Designing a minibinder against gliding motility lipoprotein GldH

The target is gliding motility lipoprotein GldH from a Saprospiraceae bacterium.

Target sequence: MRGIPSALLYLLPLTILSSCLADHFYAETAEIVDQSWQYVDTLEYSFDIQDTTTRYDIGLTIKHSDEYAFQNLYVKIFTVFPDGKNLAQTLPIDFADHTGKWYGVCSGDICTLEVILQENAIFNQMGMHHFKIAQFMRVDPVIGIESIGLFLDQKD

Starting binder sequence: MSVREKLEKLVNANVPEEVVEFEYSEEVLKEIIDFLKELAEKHGAEVDFNEELEPEGAKGARLAFLKVNGFKLGLWKSYDGDDAYLYLRIVRQ

All structures and binding effects described here are computed predictions, not laboratory measurements.

1. What does A58V do in the binder loop where A58 rests against the target's F70? Predicted binding is essentially unchanged, and the starting sequence remains the working design. Valine meets the same ring, while a few contacts come and go elsewhere. Its extra methyl groups seem to add nothing useful.

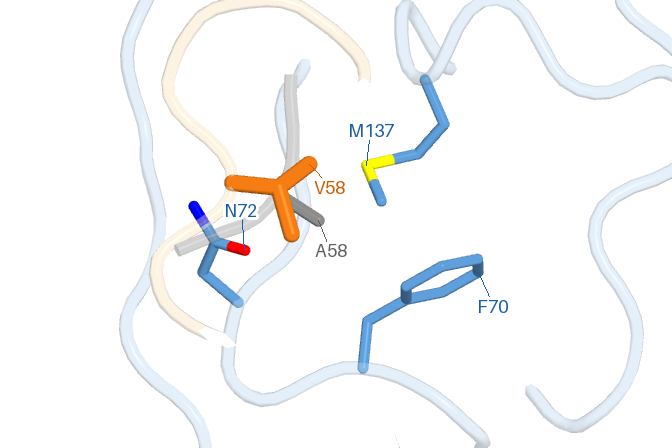
A58V beside target F70, N72 and M137, with the old side chain in gray, the new one in orange and target residues in blue. The close-ups each come from a single predicted structure, whose polar contacts are dashed; only those that persist from model to model count as bonds in the text.

2. E17, on the binder's first strand, forms a salt bridge with target K101, so what follows when E17R reverses its charge? The edit is computed to be unfavorable and is dropped. Arginine pairs with target D66 and hydrogen-bonds to the backbone of target G108, but the binder shifts, and its G60 loses its hydrogen bonds to target Q71. The original pairing may help hold the binder in position.

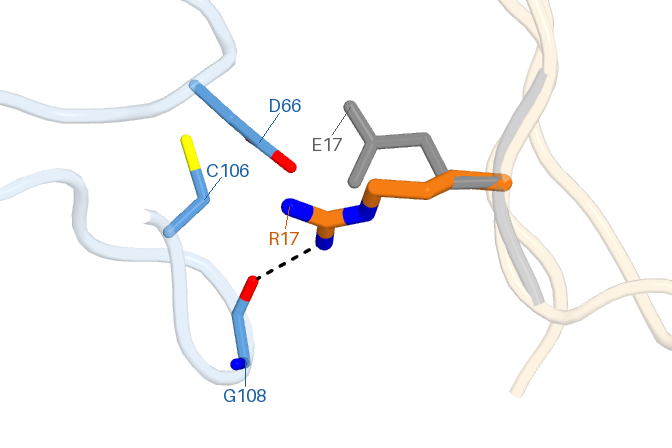
E17R with target D66, C106 and G108, the old binder laid onto the new pose.

3. How does K59H fare, given that this loop lysine forms a salt bridge with target D94, leans on target N72 and hydrogen-bonds to it through the backbone? It brings a predicted gain and joins the working design. Histidine gives up those interactions and only grazes target Q71. Elsewhere, binder L53 takes over from A58 against target F70, and binder W76 reaches target A69. That rearrangement may help, but the contacts do not clearly explain the gain.

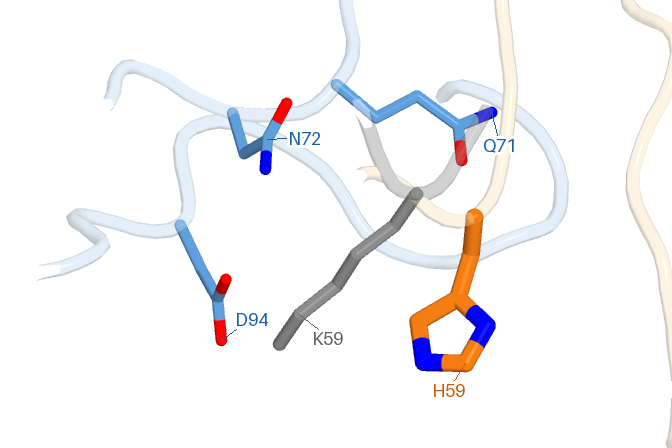
K59H with target Q71, N72 and D94.

4. With H59 in place, binder A58 only brushes target N72 and Y74, so what does A58V do in this setting? The variant is inferior by the score, and alanine stays. Valine makes faint contact with target N72, which offers no evident cause. An edit that is neutral in one design can evidently carry a cost once its neighbor changes.

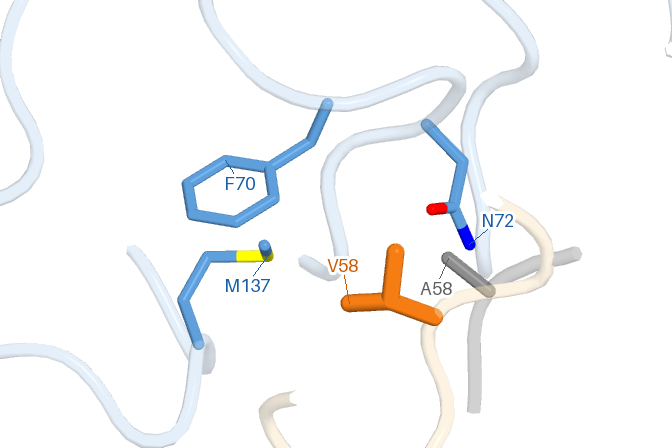
A58V with target F70, N72 and M137.

5. Can lysine stand in for arginine in R62K? In the binder loop, R62 lies against target E67 and A69, hydrogen-bonds to the E67 backbone and pairs its own backbone with that of A69. The edit is predicted to diminish binding and is not kept. Lysine retains the A69 contacts but leaves E67 for the backbone of target D66. Positive charge alone appears insufficient, perhaps because arginine's broad guanidinium group fits this target loop better.

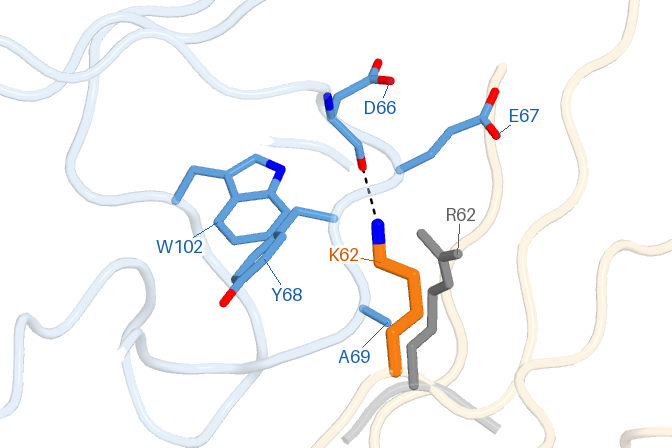
R62K among target D66, E67, Y68, A69 and W102.

6. What comes of A61P, at a binder loop position that sits against target F70? Proline is predicted to stabilize the complex and is carried forward. It still touches F70, while binder K67 and K72 now lie against target E67, with K67 forming a salt bridge. Binder G60 loses its hydrogen bonds to target Q71. Proline restricts the backbone, so it may favor a loop shape that suits this surface.

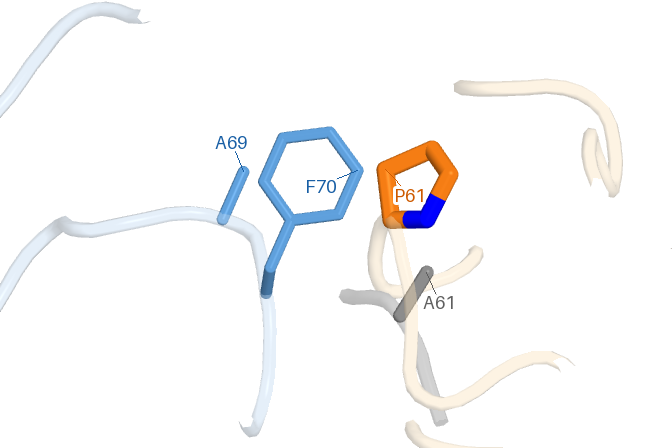
A61P next to target A69 and F70.

7. Binder G60, in the same loop, now only skims target A69 and F70, so what happens when G60R gives it a long, charged side chain? The variant is superior by the score and becomes the working design. R60 forms a salt bridge with target D94, lies along target Q71 and hydrogen-bonds to the Q71 backbone through both main chain and side chain. Binder A58 also engages target N72 and Y74, and binder H59 meets target F70. These additions probably outweigh the hydrogen bonds that binder S78 and Y87 lose with target H98.

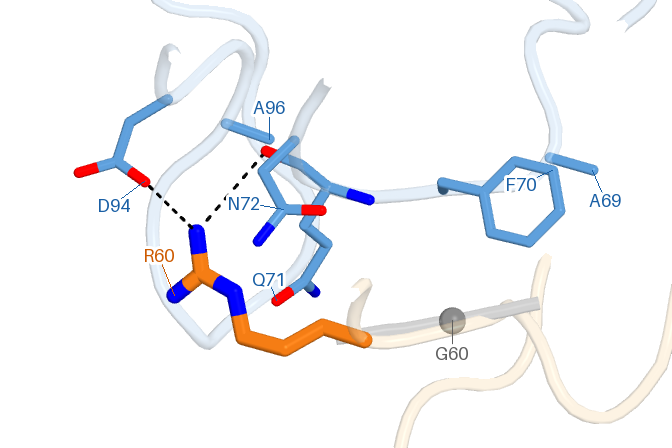
G60R with target A69, F70, Q71, N72, D94 and A96.

8. What is the effect of A58Q, now that the alanine touches target Y74 and its backbone hydrogen-bonds to target N72? The computed result is level, so the working design keeps alanine. Glutamine preserves the N72 bond but loses the Y74 contact. A bond made by the backbone needs no particular side chain, which may account for the tolerance.

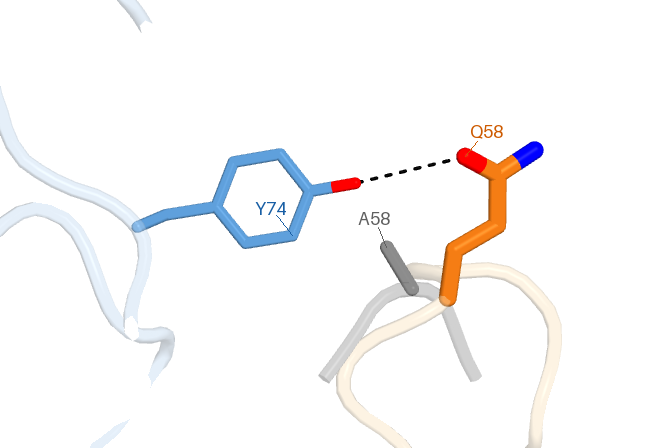
A58Q near target Y74.

9. On the binder's fourth strand, Y87 rests on target H98 and T99, so how does the smaller ring of Y87H compare? Predicted binding holds steady, and the edit is not adopted. Histidine reaches the same residues, suggesting that either ring can cover this patch and that the tyrosine hydroxyl contributes little here.

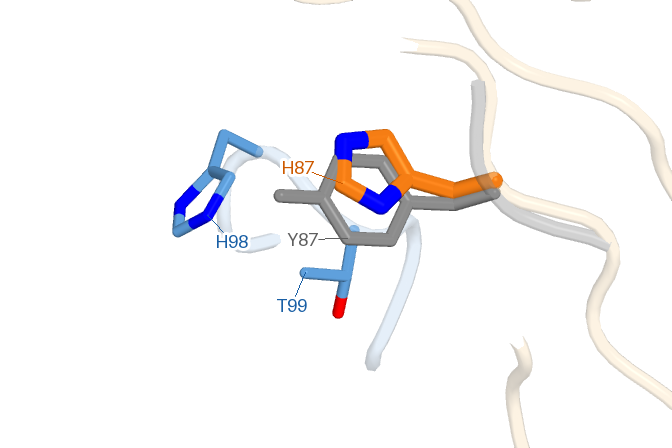
Y87H against target H98 and T99.

10. What happens when R62G removes a side chain that now hydrogen-bonds to the backbones of target E67 and Y68 and lies against target A69? The result is a large predicted loss, and arginine stays. At this position only the main-chain bond to A69 survives, and binder F65 and K67 no longer press against target E67. The missing side-chain contacts are the likely cause, and glycine's flexibility may also loosen the loop.

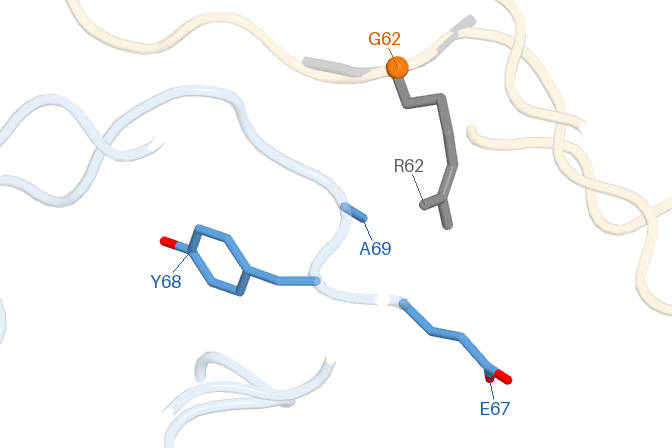
R62G with target E67, Y68 and A69.

11. Binder R60 bonds to the backbone of target Q71 and pairs with target D94, so what does the opposite charge do in R60E? It is predicted to destabilize the complex and is set aside. Glutamate still lies along Q71 and keeps the main-chain bond, but the salt bridge and the side-chain hydrogen bond disappear. A carboxylate cannot donate that bond and may be repelled by D94, which points to the value of arginine's charged tip.

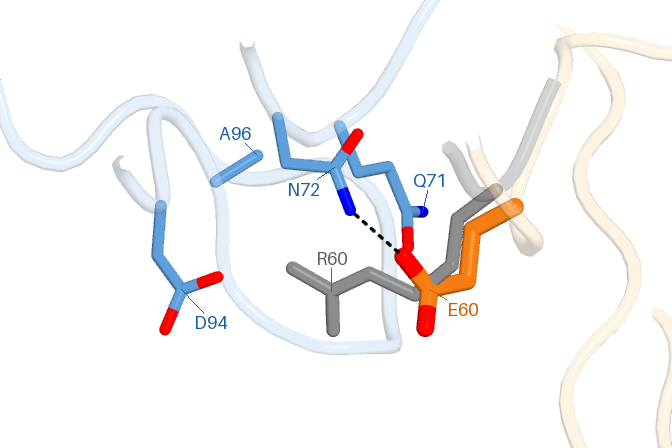
R60E with target Q71, N72, D94 and A96.

12. How does R89Q affect the binder's fourth strand, where arginine hydrogen-bonds to target T99 and the backbones of T99 and G100 while lying across G100 and K101? The edit is computed to be unfavorable, so R89 remains. Glutamine holds on to G100 alone, and new contacts from binder V19 and W76 to target T99 do not make up the difference. The shorter side chain probably lacks the reach and the donors to span this target loop.

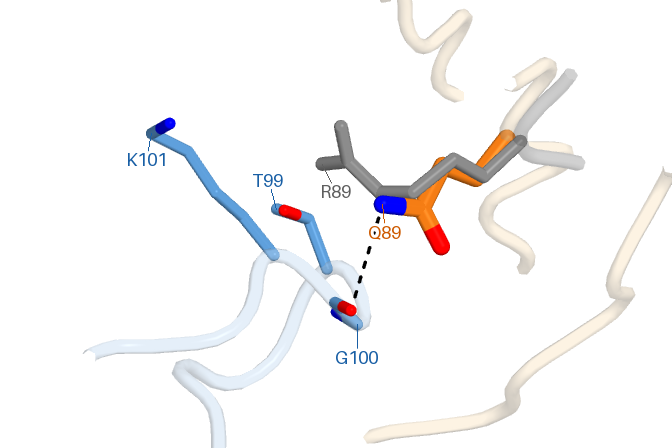
R89Q beside target T99, G100 and K101.

13. What does a bulky aromatic do in A58W, replacing a loop alanine that contacts target Y74 and bonds through its backbone to target N72? There is no clear predicted gain or loss, and the working design is unchanged. Tryptophan keeps the N72 bond and spreads over target Y74, F136 and R138, while binder H59 loses touch with R138. The wider contact may be offset by what the neighbor gives up.

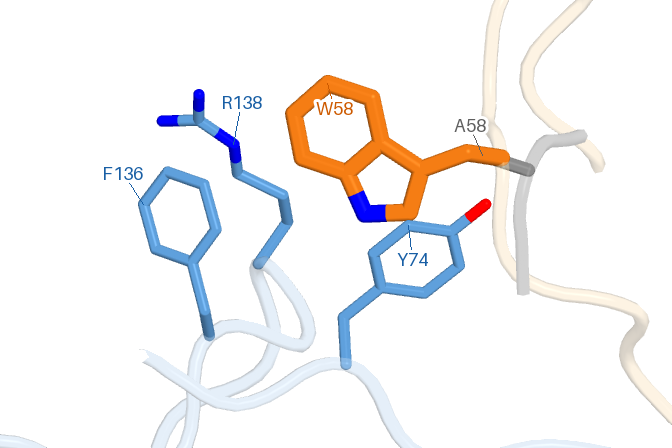
A58W with target Y74, F136 and R138.

14. Can the ring introduced by R62Y take over from an arginine that bonds to the backbones of target E67 and Y68 and rests on target A69? This variant is inferior by the score and is discarded. Tyrosine keeps both the side-chain contact and the main-chain bond with A69, but makes no hydrogen bonds to E67 or Y68. Together with the lysine and glycine variants, this suggests that bulk supplies part of the benefit and arginine's particular hydrogen bonds supply more.

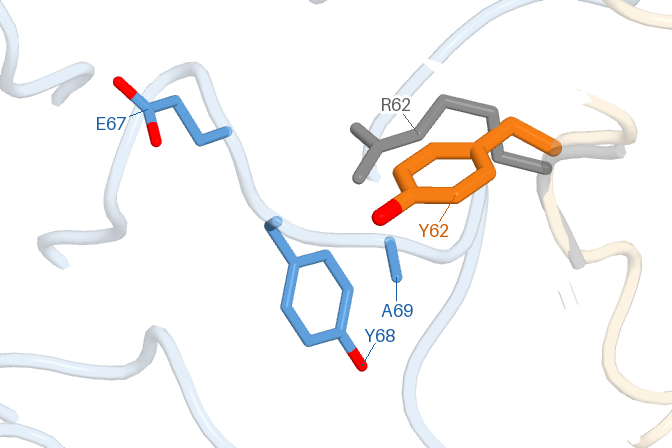
R62Y with target E67, Y68 and A69.

15. W76, on the binder's third strand, nestles among target A69, F70, Q71 and G100, so what follows from W76H? The edit is predicted to diminish binding, and tryptophan is retained. Histidine touches target T99 and G100 but no longer reaches A69, F70 or Q71. The large indole seems to bridge two target loops in a way that the smaller, more polar ring cannot.

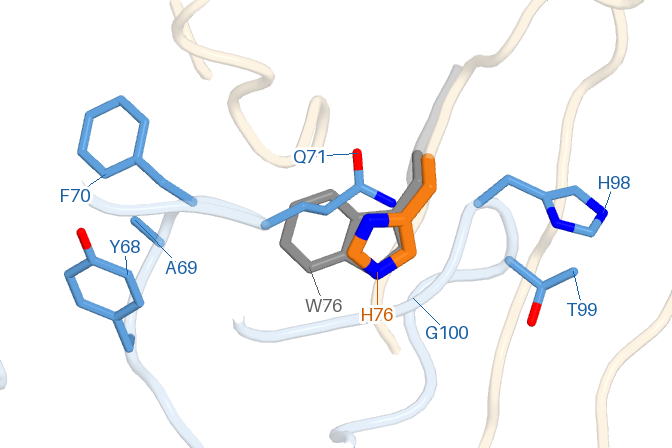
W76H among target Y68, A69, F70, Q71, H98, T99 and G100.

16. What does E17Q do, keeping the shape but removing the charge of the glutamate paired with target K101? It gives a predicted loss, so E17 stays. Glutamine makes only glancing contact with K101, and the other contacts are unchanged. Since the arginine variant also gives up this pairing, the salt bridge itself is probably what matters.

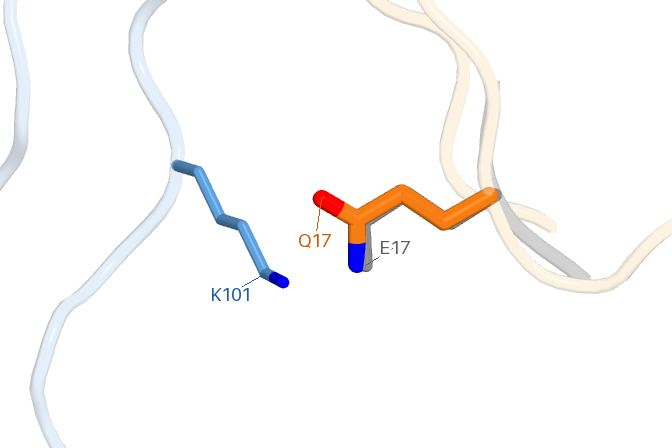
E17Q near target K101.

17. Binder loop residue E54 has no lasting contact with the target, so does making it hydrophobic with E54I matter? The variant is computed to be about equal to the working design and is not taken up. Isoleucine finds no steady partner either, which likely explains why so different a side chain has so little effect.

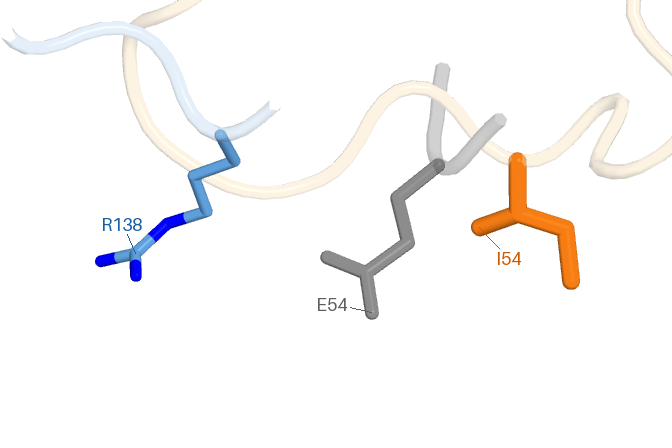
E54I with target R138.

18. How does H59D fare, putting an acid in the binder loop where histidine touches target F70, M137 and R138? Predicted binding is much the same, and histidine stays. Aspartate still meets F70 and M137 and forms a salt bridge with R138. The cost of stripping water from the charged groups may cancel the benefit of pairing them.

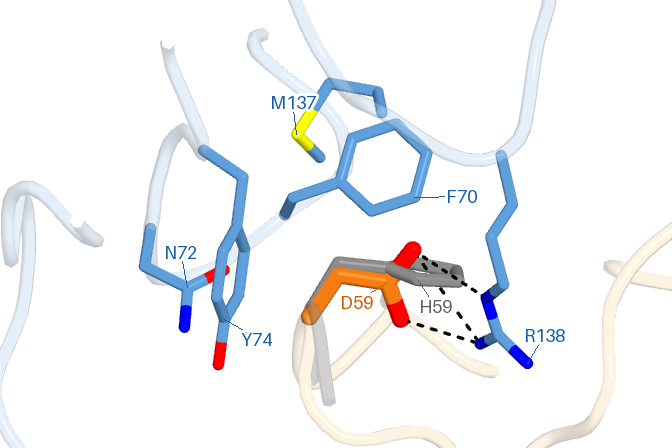
H59D with target F70, N72, Y74, M137 and R138.

The best design overall carries K59H/G60R/A61P. It shows a large predicted gain over the start, and its interface is modelled with confidence.

Final binder sequence: MSVREKLEKLVNANVPEEVVEFEYSEEVLKEIIDFLKELAEKHGAEVDFNEELEPEGAHRPRLAFLKVNGFKLGLWKSYDGDDAYLYLRIVRQ

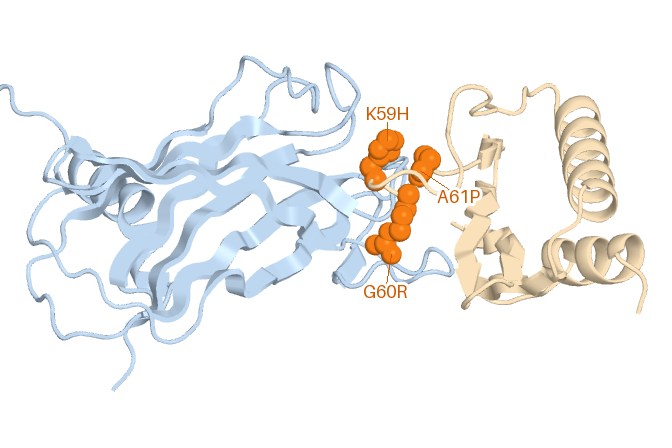
The whole final complex, with the target in pale blue, the binder in pale orange and the side chains that differ from the start as orange spheres.

Against this target, the predictions favor a binder loop that pairs its backbone with target A69 and Q71 and carries arginine on either side of a proline. Binder R60 reaches target D94, P61 sits against target F70, and R62 donates hydrogen bonds to the backbones of target E67 and Y68. On the binder's strands, they favor a large aromatic at 76 to span the target loops around F70 and G100, arginine at 89 for target T99 and G100, and a negative charge at 17 for target K101.

Other binder positions look more forgiving. Histidine is favored over the original lysine at 59, and aspartate does about as well as histidine in the final setting. Position 87 accepts histidine, position 54 accepts isoleucine, and none of the larger residues tried at 58 brings a predicted gain. The predictions argue against an acid at 60, neutralizing or reversing the charge at 17, shrinking W76 or R89, and replacing R62, above all with glycine.